Nanobody mutants against a nucleoid-associated protein

The target is a nucleoid-associated protein from Pseudonocardiaceae, possibly a single domain of it.

Target sequence: MRDRQQRLEHMKRTFEEQSAKAGDVQRAMRELRGQGRSPDGAVTVTAAPSGAVVDLQLTEEALRRTPSALRADILSAIQMATQNATQLLDDAVGPITGNRLERIKQGLRHRDPAQEPGDG

Starting nanobody: EVQLVESGGGVVQPGGSLRLSCAASGFTFSNRVMYWYRQAAGIERELIAAILSPTTPLYVDSVKGRFTISRDNSENTMYLQMNSLRAEDTGLYYCATPDQLRPGAGPAYWGQGTLVTVSS

Structure prediction before any mutation:
């Protein structure tokens, strides 16, 4: 009886700790922002690590470009912003989770479905 | 002309409390992740806490439950409330923020630090 209760309490604590760390990572994925900018500074994009674009700033110089050149600069800036947001995620979350970011990523690739406690 | 200025450090007995402040200027404070780092003698600076949005803090395990990070966006100021201080918390405390265009390699902007000494 006592041994079973102690094992259940340990498993519950471990599960709660992993769920809290996963929750922190999910919040960071929504809240962190990176930026990308064209070489001349005429296009600046702000994006989340997911690739969601949350802001696009164009100068008057950007509006003097051909549609084809402007499109290319915007797409490149989006890619750069997303990559930078992902780097900020790694920088902010890695030290705070210790090595748990790799375990969370590894769990997402090979996770047991019963290990996700509905933090969605 | 990003500037970060820490204050509030001092000498305190084990078990005591201190509140650190970080005054920020030269950037849009409200949408930027902010960090607290600490540096003990002979050791590299270590990230101990981050605050992503007005209400989303992240902590390393060694300070979780004892330290509280917060921000006041109307005053462009971040805080670190440190409770239950231990001798191993002694060190120089820095606030920092990354460059959203060039993350990687750690934060681009740092304050000068405020010293916290925990001794009996």
């Amino acid at each position: 009886m006592r041994d079973r209760q102690q094992r259940l309490e340990h498993m519950k604590r471990t599960f709660e700790e992993q769920s809290a760390k996963a929750g922190d990572v999910q919040r960071a994925m929504r809240e962190l922002r990176g930026q990308g900018r064209s070489p001349d500074g005429a296009v600046t994009v702000t994006a989340a690590p997911s690739g969601a674009v949350v802001d696009l700033q164009l100068t008057e110089e950007a509006l003097r470009r051909t549609p084809s050149a402007l499109r290319a600069d915007i797409l490149s800036a989006i890619q750069m912003a997303t990559q930078n947001a992902t780097q900020l995620l790694d920088d902010a979350v890695g030290p705070i989770t210790g090595n748990r970011l790799e375990r969370i990523k590894q769990g997402l690739r090979h996770r047991d479905p019963a290990q996700e406690p509905g933090d969605g | 002309e990003v500037q970060l200025v820490e204050s509030g450090g001092g000498v305190v007995q084990p078990g005591g409390s201190l509140r650190l402040s970080c005054a920020a200027s030269g950037f849009t404070f409200s949408n930027r992740v902010m960090y607290w780092y600490r540096q003990a003698a002979g050791i590299e600076r270590e990230l101990i806490a981050a605050i992503l949005s007005p209400t989303t803090p992240l902590y390393v395990d060694s300070v979780k439950g004892r330290f509280t990070i917060s921000r006041d966006n109307s005053e462009n100021t971040m805080y670190l409330q440190m409770n239950s201080l231990r001798a191993e918390d002694t060190g120089l405390y820095y606030c920092a923020t990354p460059d959203q265009l060039r993350p990687g390699a750690g934060p681009a902007y740092w304050g000068q630090g405020t010293l916290v000494t925990v001794s009996s």

Every structure and binding outcome here is a computed prediction, and nothing has been measured.

What does P98I, in the binder's CDR3, do to the starting design?

Prediction: The mutant is inferior by the score, so the start remains the running best. P98 rests against target L88, whereas the isoleucine mutant cannot be placed reliably on the target. A β-branched side chain may suit this loop poorly, but there are no contacts to confirm that.

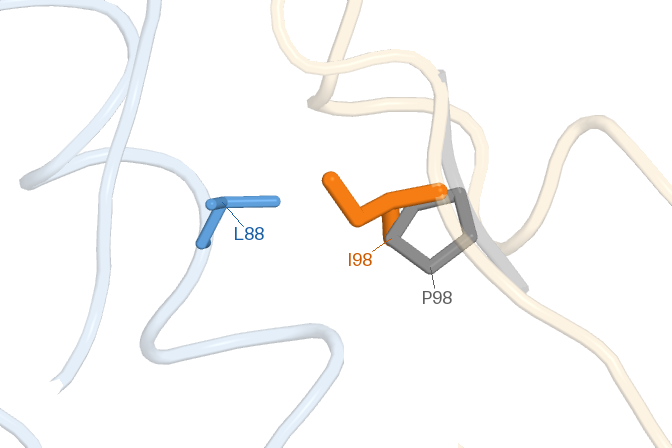
P98I beside target L88, with the old side chain gray, the new one orange and target residues blue. The close-ups each come from a single predicted structure, whose polar contacts are dashed; the discussion ignores those that don't recur across predictions.

How does L52I, in CDR2, fare?

Prediction: It is predicted to strengthen binding and becomes the running best. Isoleucine keeps leucine's contacts with target A28 and L32 and adds E31, while binder L58 gains target A92. Moving the branch closer to the backbone seems to give a snugger fit at the end of this helix.

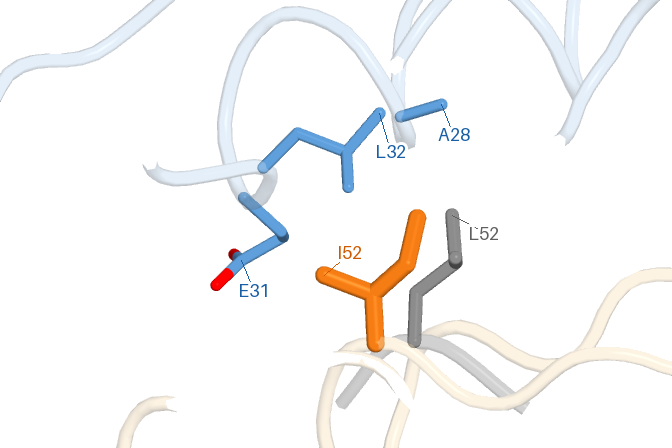
L52I with target A28, E31 and L32.

What follows from T56R+L58I, both in CDR2?

Prediction: Binding is less likely, by the model, and neither change is kept. Position 56 trades target R27 and E31 for a salt bridge with D24, but its positive charge now lies near that of R27. Position 58 loses its hold on target D24, A92, V93 and I96, and the binder shifts. Either repulsion or lost packing could be responsible.

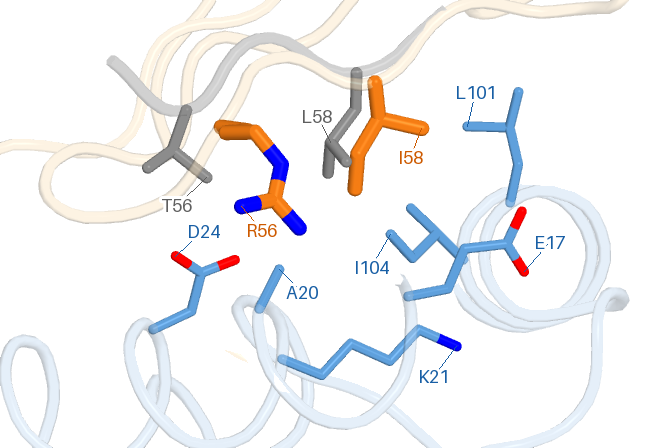
T56R+L58I, with the old binder overlaid on the new pose and the target's E17, A20, K21, D24, L101 and I104 drawn.

How does P98Y+L101G, in CDR3, compare with the running best?

Prediction: It is far inferior by the score and is dropped. Y98 retains target L88 and adds D91. G101 keeps the backbone hydrogen bond to target N84 but has no side chain to cover Q35, G36 and R37 as leucine does. That loss is a plausible cause, though the tyrosine's effect is not separated from it.

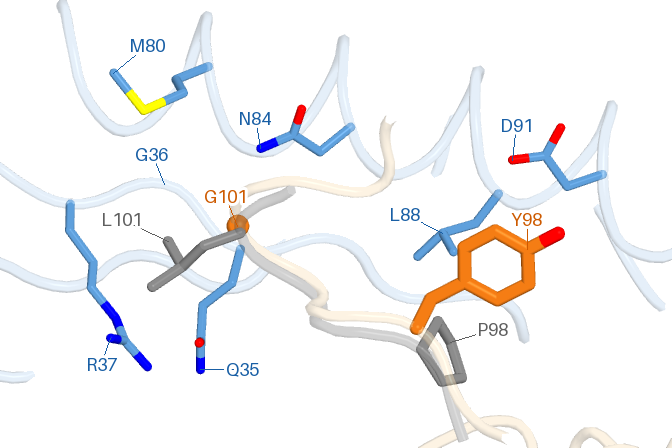
P98Y+L101G with target Q35, G36, R37, N84, L88 and D91.

What about T56Y+Q100D, spanning CDR2 and CDR3?

Prediction: The score is about level, and the running best stands. Y56 stays against target R27 and exchanges E31 for a hydrogen bond to D24. D100 only grazes target Q35 and N84, without Q100's hydrogen bonds to the backbone of R33 and Q35. Gains and losses may cancel, or neither may matter much.

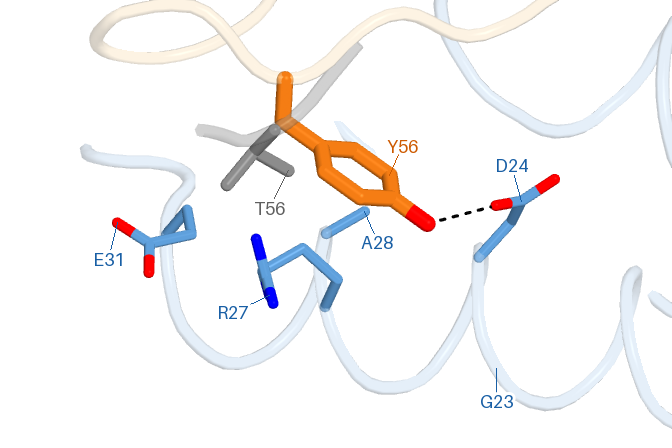
T56Y with target G23, D24, R27, A28 and E31.

What does L101K do on its own?

Prediction: It is predicted to weaken binding greatly and is discarded. Lysine holds none of leucine's contacts with target Q35, G36, R37 and N84, and neighboring binder Q100 loses its hydrogen bonds too. A charged tip probably suits this strand surface poorly, especially beside the positive R37. Contacts gained elsewhere do not compensate.

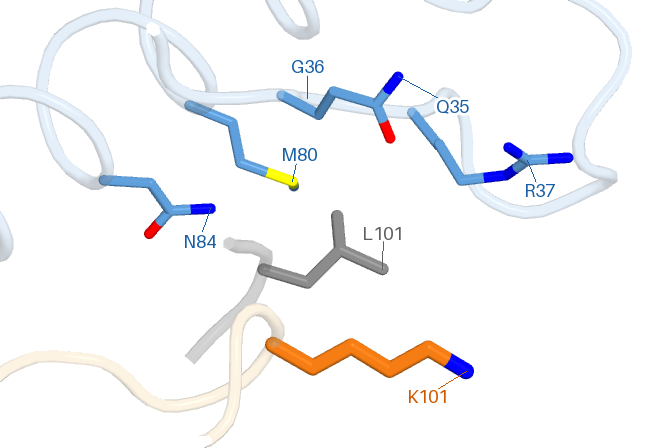
L101K with target Q35, G36, R37, M80 and N84.

How does T56V+Q100R+L101K turn out?

Prediction: This mutant is far less likely to bind, by the model, and is set aside. V56 touches target E31 but no longer R27. Neither R100 nor K101 settles on the target, so their predecessors' grip around Q35 disappears, and the binder moves. Since L101K alone is very damaging, this says little about the other changes.

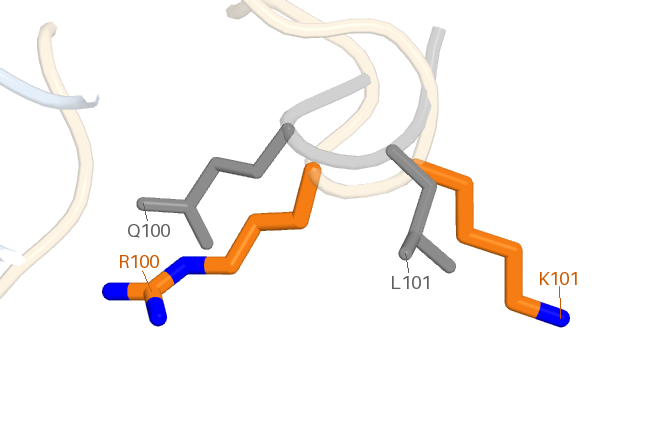
Q100R+L101K, with the old binder overlaid on the new pose and no target residue near enough to draw.

What is the effect of T56V+Y59E+L101F?

Prediction: The mutant is superior by the score, and all three changes carry forward. F101 keeps leucine's contacts and extends to target T44 and M80, while V56 adds target A28 to R27 and E31. Position 59, in CDR2, only brushes target I96 before and after. Broader nonpolar packing plausibly outweighs the loss of binder Q100's hydrogen bonds to the target backbone, although no single change can take the credit.

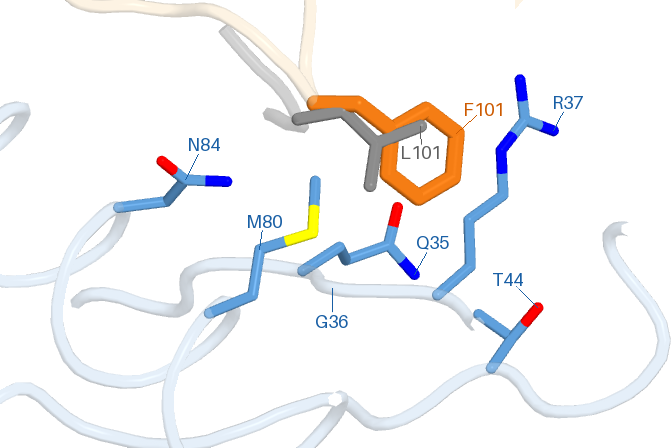
L101F with target Q35, G36, R37, T44, M80 and N84.

Where does P98H+R102S, in CDR3, leave the design?

Prediction: Binding is more likely, by the model, making this the running best. Histidine lies against target L88 as proline does, and position 102 has no lasting target contact as either arginine or serine. The contacts do not explain the gain or show which change produces it.

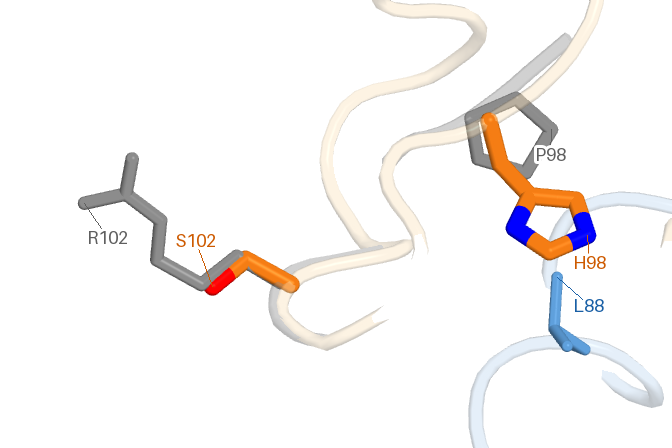
P98H+R102S with target L88.

What happens with P54E, in CDR2?

Prediction: Predicted binding is essentially unchanged, and proline stays. Neither residue engages the target consistently, which may be why the added charge makes so little difference.

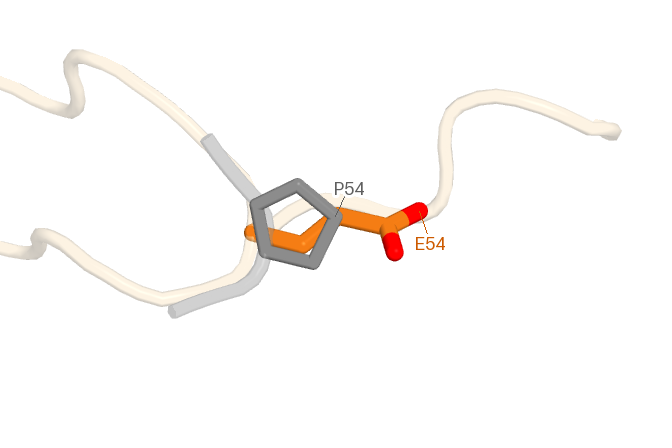
P54E, with no target residue near enough to draw.

How does Y35W+E59M, in CDR1 and CDR2, compare?

Prediction: It roughly ties by the score and is not adopted. The larger W35 keeps target A92 and also reaches D91, while M59, like glutamate, only skims target I96. Elsewhere, binder K64 loses a salt bridge with target D24, perhaps offsetting the extra packing.

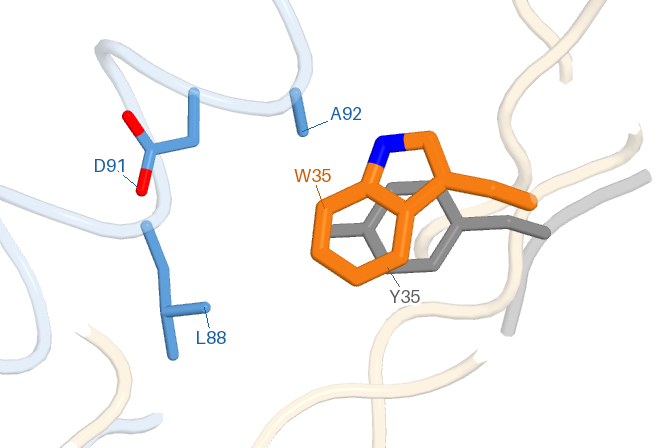
Y35W with target L88, D91 and A92.

What comes of V56W+F101N+A105V?

Prediction: The combination is predicted to weaken binding sharply, so the running best holds. W56 adds target V93 to valine's contacts, and position 105, in CDR3, gives up a faint touch on target D91. N101 retains target R37 and the backbone bond to N84 but loses Q35, G36 and T44. Binder I52 also parts from target A28 and E31. The smaller, polar residue at 101 is a likely cause, and the bulky tryptophan may disturb CDR2.

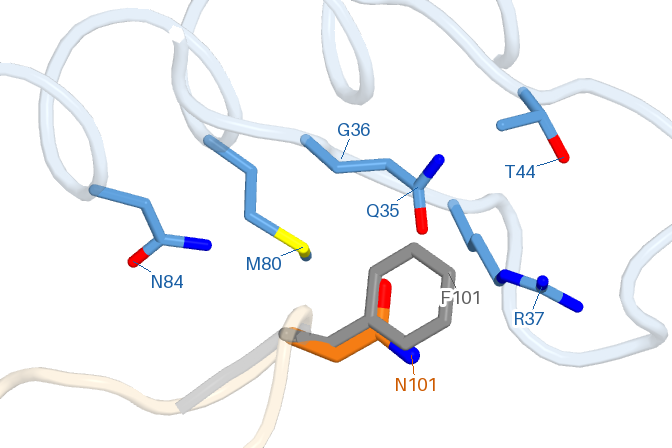
F101N with target Q35, G36, R37, T44, M80 and N84.

What does S53D+L58K do in CDR2?

Prediction: By the score it is far inferior, and it is not kept. S53 hydrogen-bonds to target E31, whereas aspartate sets a negative charge beside that acid. L58 lies against target D24, V93 and I96, whereas lysine makes only glancing contact with A92, V93 and G94. The binder shifts and its CDR1 loses target L32 and A92. Both repulsion and a charge on a nonpolar patch may contribute.

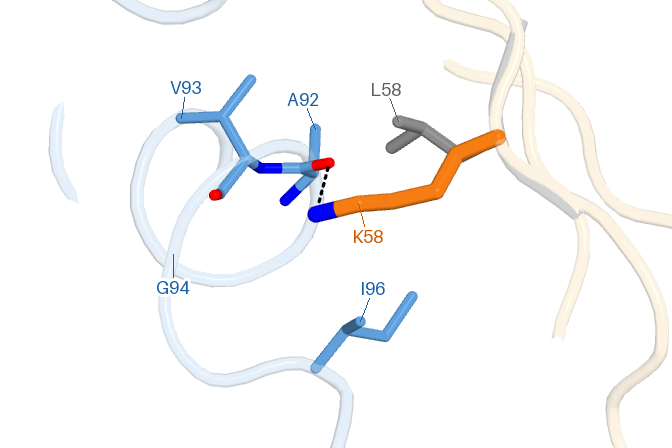
L58K, with the old binder overlaid on the new pose, near target A92, V93, G94 and I96.

How does I52L+T55S, also in CDR2, fare?

Prediction: The model makes it less likely to bind, so I52 and T55 remain. Leucine keeps target A28 but loses E31 and L32. Serine lacks threonine's hydrogen bond to target E31, and binder S53 loses its bond there as well. This agrees with the earlier preference for isoleucine, though T55S may share the blame.

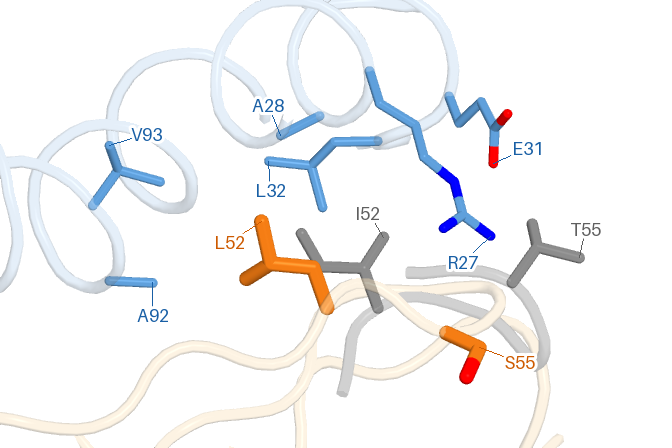
I52L+T55S with target R27, A28, E31, L32, A92 and V93.

What is the result of F101G alone?

Prediction: It is predicted to weaken binding greatly, and phenylalanine stays. The backbone bond to target N84 survives, but packing against Q35, G36, R37 and T44 vanishes. The side chain therefore appears to supply much of this position's value, though glycine may also loosen the loop.

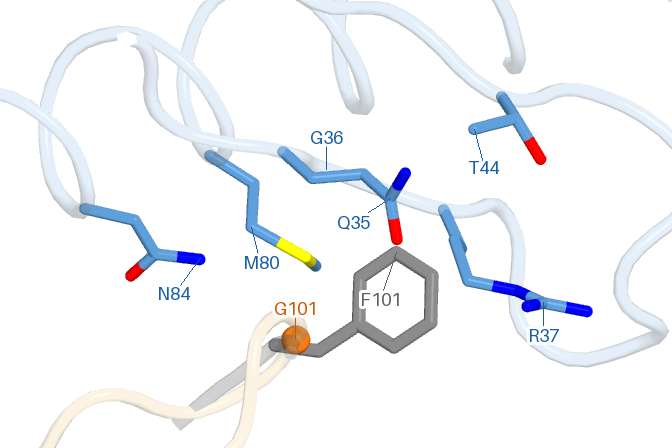
F101G with target Q35, G36, R37, T44, M80 and N84.

How does I52D compare with the running best?

Prediction: It is far less likely to bind, by the model, and is discarded. Isoleucine sits against target A28, E31 and L32, while the aspartate mutant has no dependable placement. A carboxylate would probably be costly against this largely nonpolar spot and next to the negative E31.

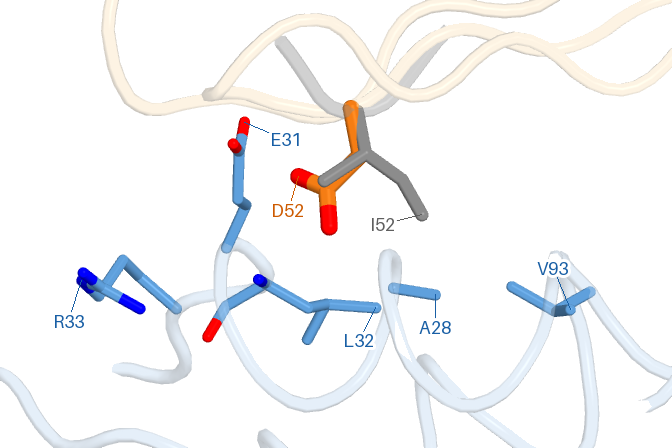
I52D, overlaid on the earlier design's pose, with target A28, E31, L32, R33 and V93.

The best design overall carries L52I+T56V+Y59E+P98H+L101F+R102S. It is far superior to the start by the score, and its interface is predicted with moderate confidence.

Final sequence: EVQLVESGGGVVQPGGSLRLSCAASGFTFSNRVMYWYRQAAGIERELIAAIISPTVPLEVDSVKGRFTISRDNSENTMYLQMNSLRAEDTGLYYCATHDQFSPGAGPAYWGQGTLVTVSS

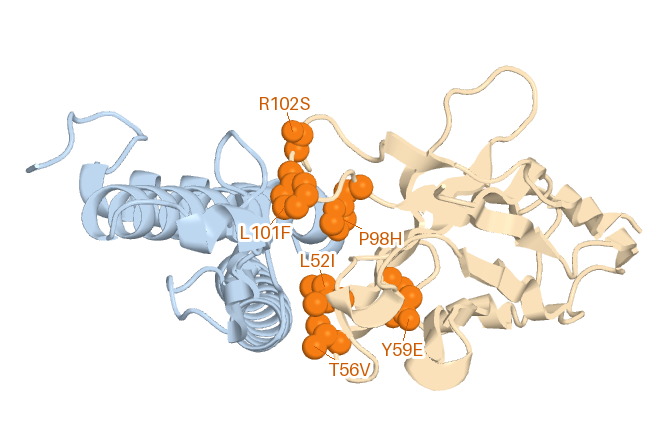
The final complex, with the target pale blue, the binder pale orange and side chains that differ from the start as orange spheres.

The predictions favor a binder with hydrophobic anchors in both CDR2 and CDR3. Position 52 does best with isoleucine against target A28, E31 and L32. Position 101 wants a large nonpolar side chain, phenylalanine in the best design, across target Q35, G36, R37 and T44.

Support for the surrounding positions is less direct, since it comes from combined changes. The favored design offers target E31 the hydroxyls of S53 and T55, places V56 against target R27 and A28, and lays L58 on target V93 and I96. Its H98 meets target L88, and its framework residues D61 and K64 form salt bridges with target K21 and D24.

The predictions argue against glycine or lysine at binder position 101, aspartate at 52 and isoleucine at 98. Less certainly, they disfavor asparagine at 101, replacing L58, and putting like charges beside target R27 or E31.